# Designing a nanobody against an actinomycete anti-sigma factor

The target is an anti-sigma factor from Actinomycetes, possibly a single domain of it.

Target sequence: MSDDITGGPDADADETHGTDEIDGVSIELSNDEALVLFEWLAHRDEAGDLPLEDAAEQRVLSDIHAGLEIALEDALSPEYAELLAAARKNVRDAPQ

Starting nanobody, numbered sequentially rather than by an antibody scheme: EVQLVESGGGLVQAGGSLRLSCVASGITYRIYSLAWYRQPPGNERDWVATIAIFLIDYADSVKGRFTVSRDNAKNTLYLQMNSLEPEDTATYYCWDIRLRIWGQGTLVTVSS

The two are predicted to dock like this:
Amino acid sequence: MSDDITGGPDADADETHGTDEIDGVSIELSNDEALVLFEWLAHRDEAGDLPLEDAAEQRVLSDIHAGLEIALEDALSPEYAELLAAARKNVRDAPQ
Amino acid sequence: EVQLVESGGGLVQAGGSLRLSCVASGITYRIYSLAWYRQPPGNERDWVATIAIFLIDYADSVKGRFTVSRDNAKNTLYLQMNSLEPEDTATYYCWDIRLRIWGQGTLVTVSS
Repeated sequence: MSDDITGGPDADADETHGTDEIDGVSIELSNDEALVLFEWLAHRDEAGDLPLEDAAEQRVLSDIHAGLEIALEDALSPEYAELLAAARKNVRDAPQ
Repeated sequence: EVQLVESGGGLVQAGGSLRLSCVASGITYRIYSLAWYRQPPGNERDWVATIAIFLIDYADSVKGRFTVSRDNAKNTLYLQMNSLEPEDTATYYCWDIRLRIWGQGTLVTVSS
């Protein structure tokens, strides 16, 4: 069972030693890339300006954001704005 | 040091409305995932609604009557409760999904 944020404290969190879903797809992001995506998703939701065509798309984006929140210590930082600005710069400037 | 404080509970007659608030304090960062639960007298806490990024969901028993929303600038979660029924009588709790902390609760009593 993936991390499902619709449940309360009784929701089953699949806490293990790094074992993923067997039929899953994994994508690796740097911390900077993850932080940039994390903020972008939150802003699109707040603005309500992302033209989703199906509830499945909405669910996938929700799952991605929740997963990023769990993975990113920076999401809890009082220096978030500075960390985000640095992450954006690093991603823009990264060699291809 | 993070605390969730619910307010807005009270006594209301059936068919009435209340708006509950849950304010997060002691933080300098945005809270993304919050839920409402309720505990009827003598019973366990039941899930009511969840709001997160791209997610708003409700228990079947409250769909169409309750609306969850939030004000990110104030770190505040709201629960608008309309068409209240005596079965909605409970202590209502706010739950932070990421931090796994509860508020202290606010009592809602719906009289017939």

Every structure here, and every rise, fall or tie in binding, is a computed estimate rather than a measurement.

## CDR1 and its neighbours

Up, down or flat: where does predicted binding go when the starting nanobody takes Y32L/F54M?

Result: Down, sharply. In the starting design, Y32 in CDR1 rests against target F38, A42, H65 and E69. F54 in CDR2 nestles among target L41, L50, L52 and L61. The mutant has no reliable placement on the target. Both swaps stay hydrophobic but remove a ring, suggesting that shape matters at one or both sites.

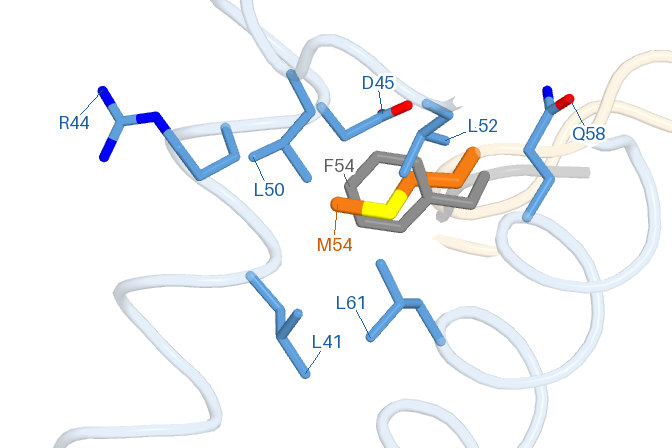
F54M near target L41, L50, L52 and L61, with the old side chain gray, the new one orange and target residues blue. Dashes in these pictures mark polar contacts in a single prediction; a bond that most other predictions lack is treated as absent in the text.

Can you say whether Y29F/I97L raises predicted binding over the starting design?

Result: It does. In CDR1, F29 lies against target L76 as the tyrosine did, a greasy contact that needs no hydroxyl. In CDR3, I97 touched target I5, whereas L97 finds no lasting partner. These contacts do not explain the gain. Both swaps carry forward, and this mutant becomes the current lead.

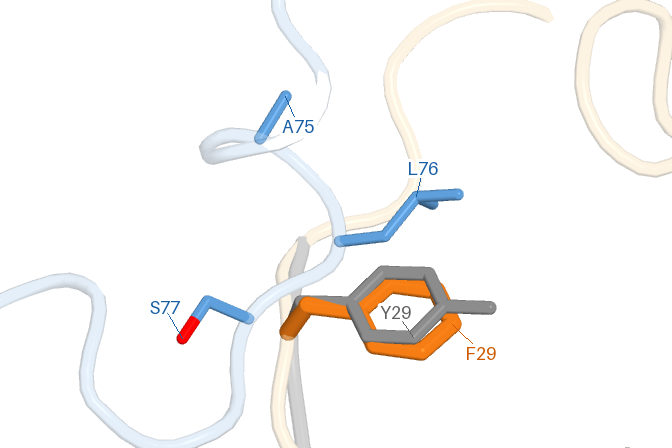
Y29F beside target A75, L76 and S77.

Is it correct to expect Y32L/T50L to outperform the current lead?

Result: Incorrect; it is predicted to underperform badly. Binder L32 keeps target F38 but loses H65 and E69, while position 50 in CDR2 has no stable contact before or after. The nanobody shifts, and its I53 loses a backbone hydrogen bond to target S62. Leucine may be too small to span the tyrosine's site, though T50L could also contribute.

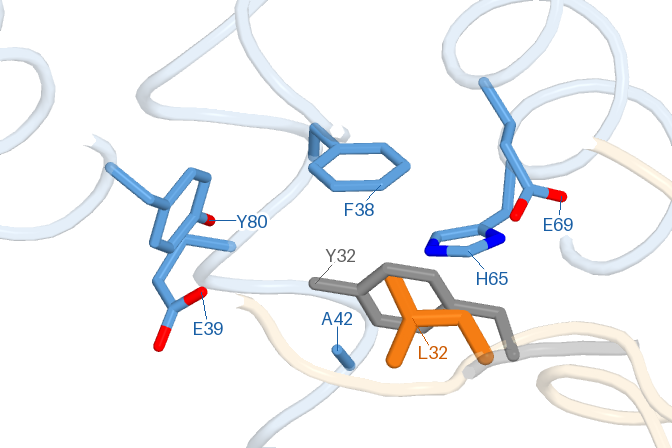
Y32L with target F38, A42, H65 and E69.

## CDR2 and the target's helices

What is the predicted binding outcome of A52Y/L55D?

Result: An improvement. In CDR2, A52 only grazed target D45, and L55 only grazed target S62. Now Y52 lies against target S62 and A66, while D55 forms a salt bridge with target R59 and a backbone hydrogen bond with S62. The pose adjusts, and binder R30 adds target D45 to its existing salt bridge with E46.

A ring covering small helix residues and an acid facing an arginine are both plausible gains. The pair joins Y29F/I97L in the current lead.

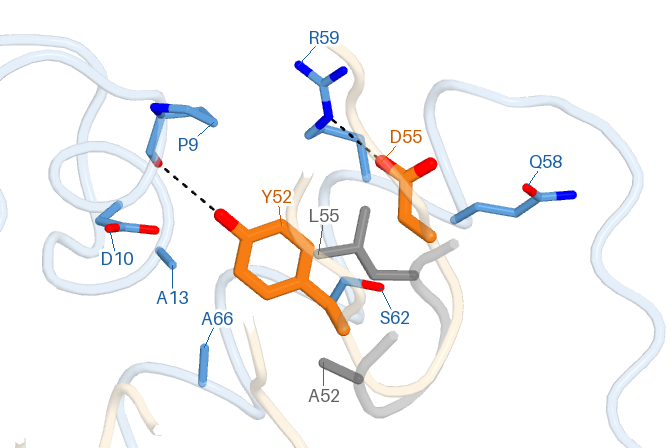
A52Y/L55D with target R59, S62 and A66.

Does R30F/F54T send predicted binding up, down or nowhere?

Result: Far down, with no dependable pose. Phenylalanine cannot replace binder R30's salt bridges to target D45 and E46. Threonine is small and polar for the leucine-lined site of binder F54. Either loss could account for the drop.

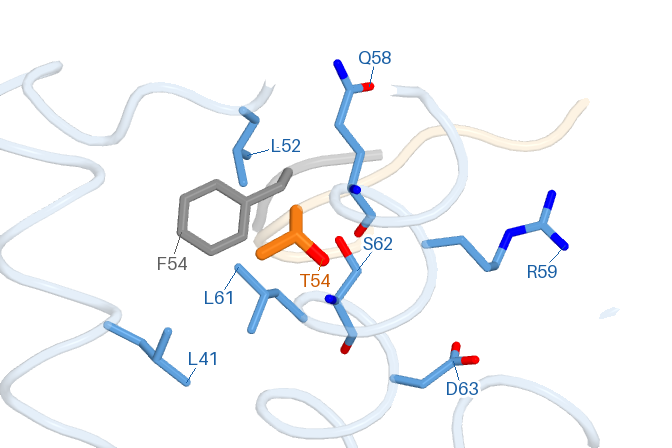
F54T laid onto the earlier design's pose, near target L41, L52, Q58 and L61.

Would you say that I53L/R98Y strengthens predicted binding?

Result: It doesn't; it lowers it greatly, and the complex cannot be modelled with confidence. In the current lead, I53 in CDR2 fits against target D45, S62 and H65. R98 in CDR3 lies along target E69, I70 and L76 and hydrogen bonds to E69's backbone. Leucine branches differently and tyrosine lacks arginine's flexible, charged reach, so either may fit poorly.

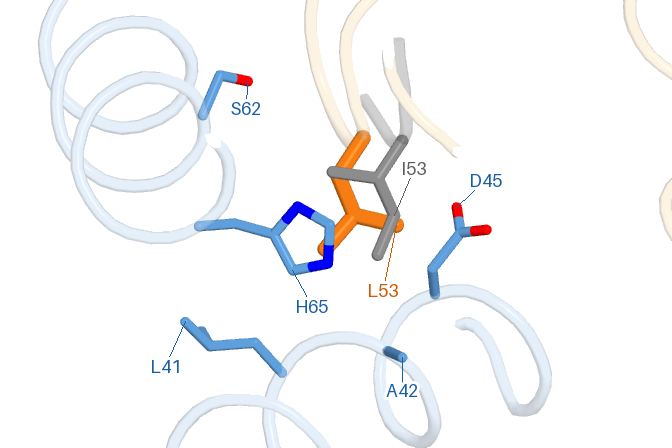
I53L among target D45, S62 and H65.

Is it fair to say that S33G/D57L beats the current lead in predicted binding?

Result: No; it falls far short. In CDR1, glycine removes S33's hydrogen bond to target E69. In CDR2, D57 gives up a salt bridge with target R59, and the leucine meets target T16 and H17 instead. The pose moves, separating binder L99 from target L76 and R30 from target D45. The new packing apparently cannot repay these losses.

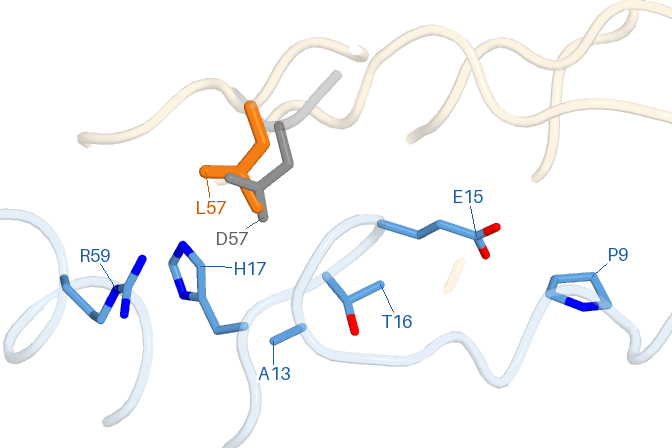
D57L with target T16, H17 and R59.

What happens to predicted binding with S33H/Y52K?

Result: A large reduction. Binder H33 sits against target A66 and no longer makes the serine's hydrogen bond to E69. Binder K52 trades the tyrosine's packing on target S62 and A66 for a salt bridge with D63, and R30 loses target D45. A new charge pair does not guarantee a better design.

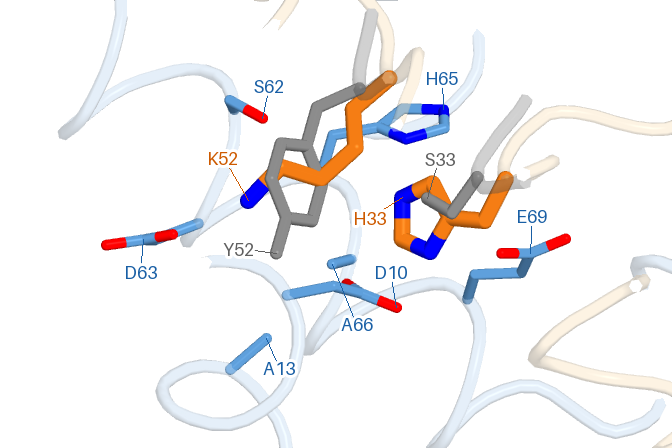
S33H/Y52K near target S62, D63, A66 and E69.

## CDR1 and CDR3 around target E69

Higher, lower or level: how does predicted binding look after R30Y/L97F?

Result: Lower. Binder Y30 loses the arginine's salt bridges to target D45 and E46 and merely brushes E69. F97 just reaches target I70, where the leucine had no regular partner. The pose shifts, pulling binder F54 off target L52. Losing the positive charge beside an acidic patch is a likely cost, though it is not tested alone.

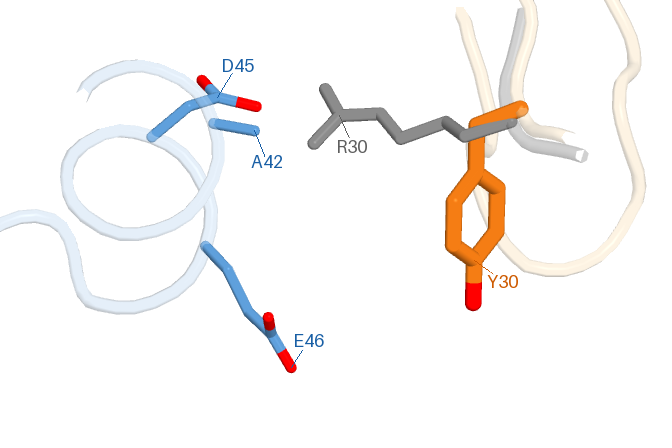
R30Y with target A42, D45 and E46.

Can you tell whether Y32N/R98V raises predicted binding?

Result: It doesn't; it lowers it steeply. Binder N32 keeps target H65 and hydrogen bonds to E69, but leaves F38 and A42 behind. Binder V98 still touches target E69 and L76, yet loses I70 and the bond to E69's backbone. Both side chains are shorter, and the new hydrogen bond seems a poor exchange for their lost reach.

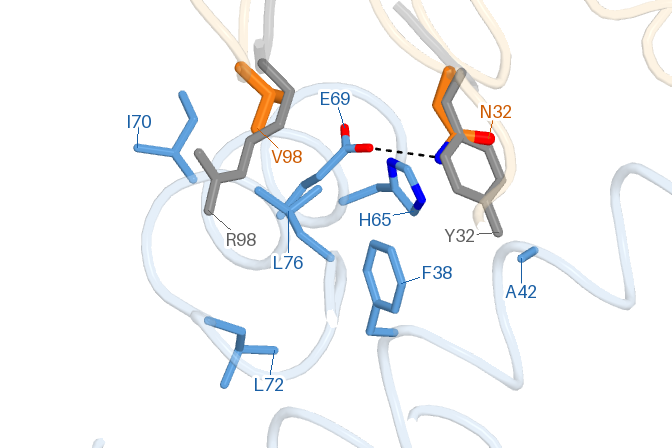
Y32N/R98V with target F38, H65, E69, I70 and L76.

Should S33Y/W95R be expected to bind better than the current lead?

Result: No; it is predicted to do much worse. Binder Y33 packs against target A66 and I70 at the expense of the hydrogen bond to E69. In CDR3, W95 only skimmed target I5, while R95 bonds to the backbone of target D10. The nanobody repositions, and its Y32 loses target F38 and E69. A bulky residue at 33 may displace its neighbour, though W95R could also drive the move.

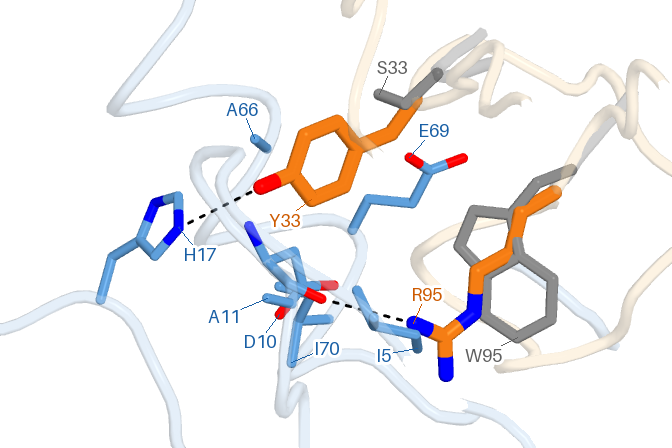
S33Y/W95R near target I5, D10, A66, E69 and I70.

How does Y32G/T50E change predicted binding?

Result: A severe reduction, with no trustworthy pose. Glycine removes the whole binder side chain that spanned target F38, A42, H65 and E69. T50E puts an acid where the binder had no persistent contact, facing a target already rich in acids. The missing ring fits the other results at 32, but the charge may matter too.

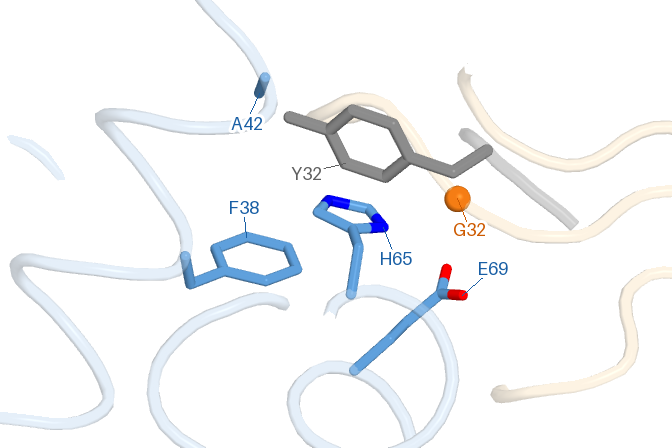
Y32G with target F38, A42, H65 and E69.

## CDR2 and the flanking contacts

Up, down or flat: what is predicted for R30K/Y52K?

Result: Flat, so the current lead stays. Binder K30 keeps the salt bridge to target E46 but not D45. K52 preserves the packing on target S62 and A66, presumably through its long carbon chain, and pairs with D63. Binder Y32 and S33 gain backbone hydrogen bonds with target E69. Since Y52K is tolerated here, S33H becomes the likelier culprit in S33H/Y52K.

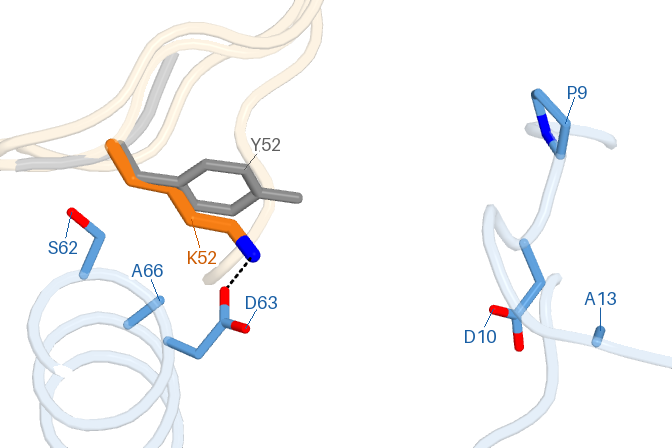
Y52K beside target S62, D63 and A66.

Would you expect T50W/R98F to raise binding?

Result: It doesn't; predicted binding drops heavily, and no convincing pose emerges. T50W adds bulk at a binder position with no established target partner. Phenylalanine at 98 could suit target I70 and L76, but its side chain cannot donate the arginine's hydrogen bond to E69's backbone. Tyrosine, valine and phenylalanine at 98 all appear in much weaker predictions, always alongside another swap.

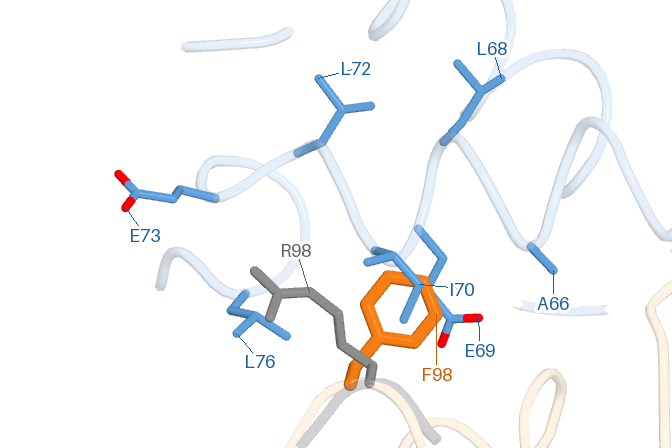
R98F laid onto the earlier design's pose, near target E69, I70 and L76.

Is it correct that F54N/D55E outperforms the current lead in modelled binding?

Result: Incorrect; it trails by a wide margin and cannot be placed reliably. Asparagine at binder position 54 offers a small polar amide to target L41, L50, L52 and L61. Glutamate at 55 retains the charge that paired with target R59 but lengthens the side chain. F54N is the more drastic change and the likelier cause.

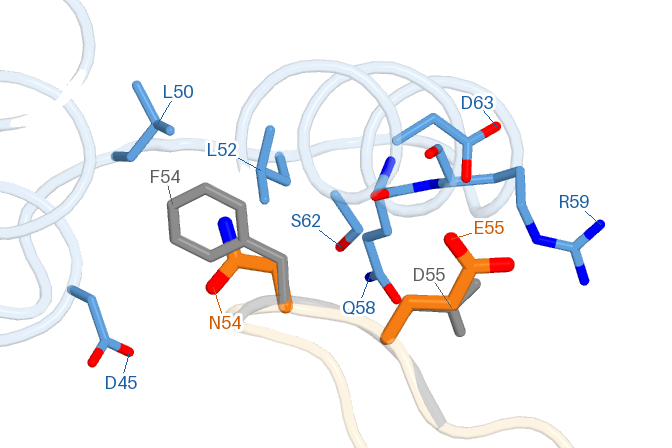
F54N/D55E laid onto the earlier design's pose, near target L50, L52, R59 and S62.

What is the predicted outcome of F54N/D55Q?

Result: A large reduction, again without a credible pose. The binder loses its ring among the target leucines, and glutamine also removes the charge facing target R59. The outcome is similar with or without an acid at 55, which points toward the shared F54N without ruling out a need for aspartate itself.

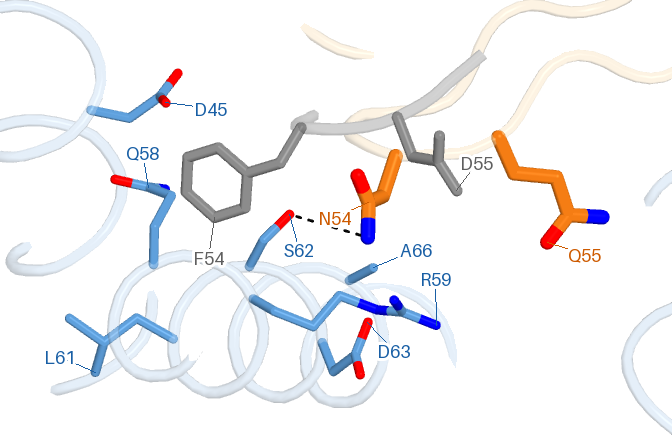
F54N/D55Q with target Q58, R59, L61 and S62.

Does predicted binding rise, fall or hold with D57S/L99I?

Result: It falls a long way. Binder S57 loses the salt bridge to target R59 and finds no replacement. In CDR3, L99 sat against target L76, which I99 hardly reaches. The pose shifts and binder I53 leaves target S62. As with S33G/D57L, the R59 pairing and the L76 packing suffer together, so their costs cannot be separated.

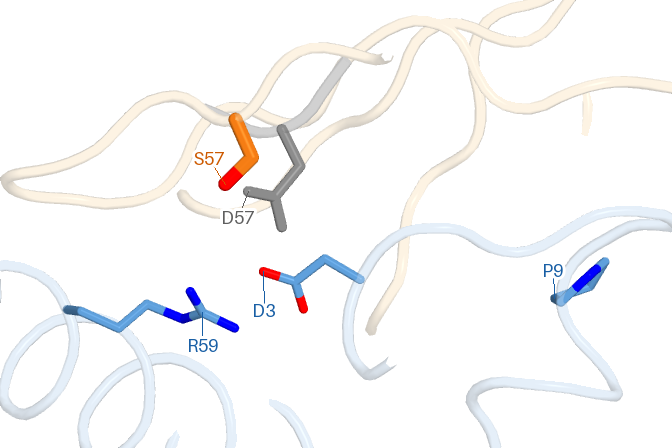
D57S with target D3, P9 and R59.

## The assembled interface

The best design overall carries Y29F/A52Y/L55D/I97L. It is predicted to bind better than the starting nanobody, with moderate confidence in the modelled interface.

Final sequence: EVQLVESGGGLVQAGGSLRLSCVASGITFRIYSLAWYRQPPGNERDWVATIYIFDIDYADSVKGRFTVSRDNAKNTLYLQMNSLEPEDTATYYCWDLRLRIWGQGTLVTVSS

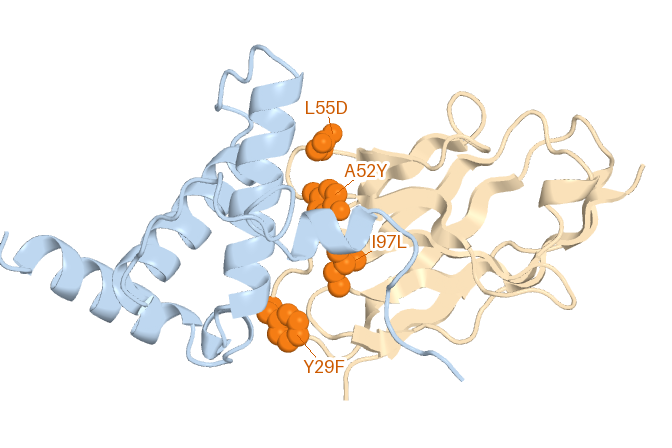
The whole final complex, with the target pale blue, the binder pale orange and the side chains that differ from the start as orange spheres.

## What this target wants from a binder

Because the swaps come in pairs, these preferences are inferences. The predictions favor aromatic anchors at binder positions 54 and 32: phenylalanine among target L41, L50, L52 and L61, and tyrosine across target F38, A42, H65 and E69. They also favor keeping binder I53 against target H65, with F29 and L99 on target L76.

Around that core, they favor matching local charge. Binder position 30 suits arginine, or perhaps lysine, facing target D45 and E46, while aspartates at 55 and 57 suit target R59. Binder position 52 accepts tyrosine or lysine over target S62 and A66. At target E69, the preferred binder partners are a small hydrogen-bonding serine at 33 and a long arginine at 98.

The predictions argue against shrinking either aromatic anchor, putting a ring at 30, 33 or 98, or removing the acid at 57. Nothing tried at 50 gives a reason to replace its threonine. Above all, they disfavor new contacts won at the expense of established ones.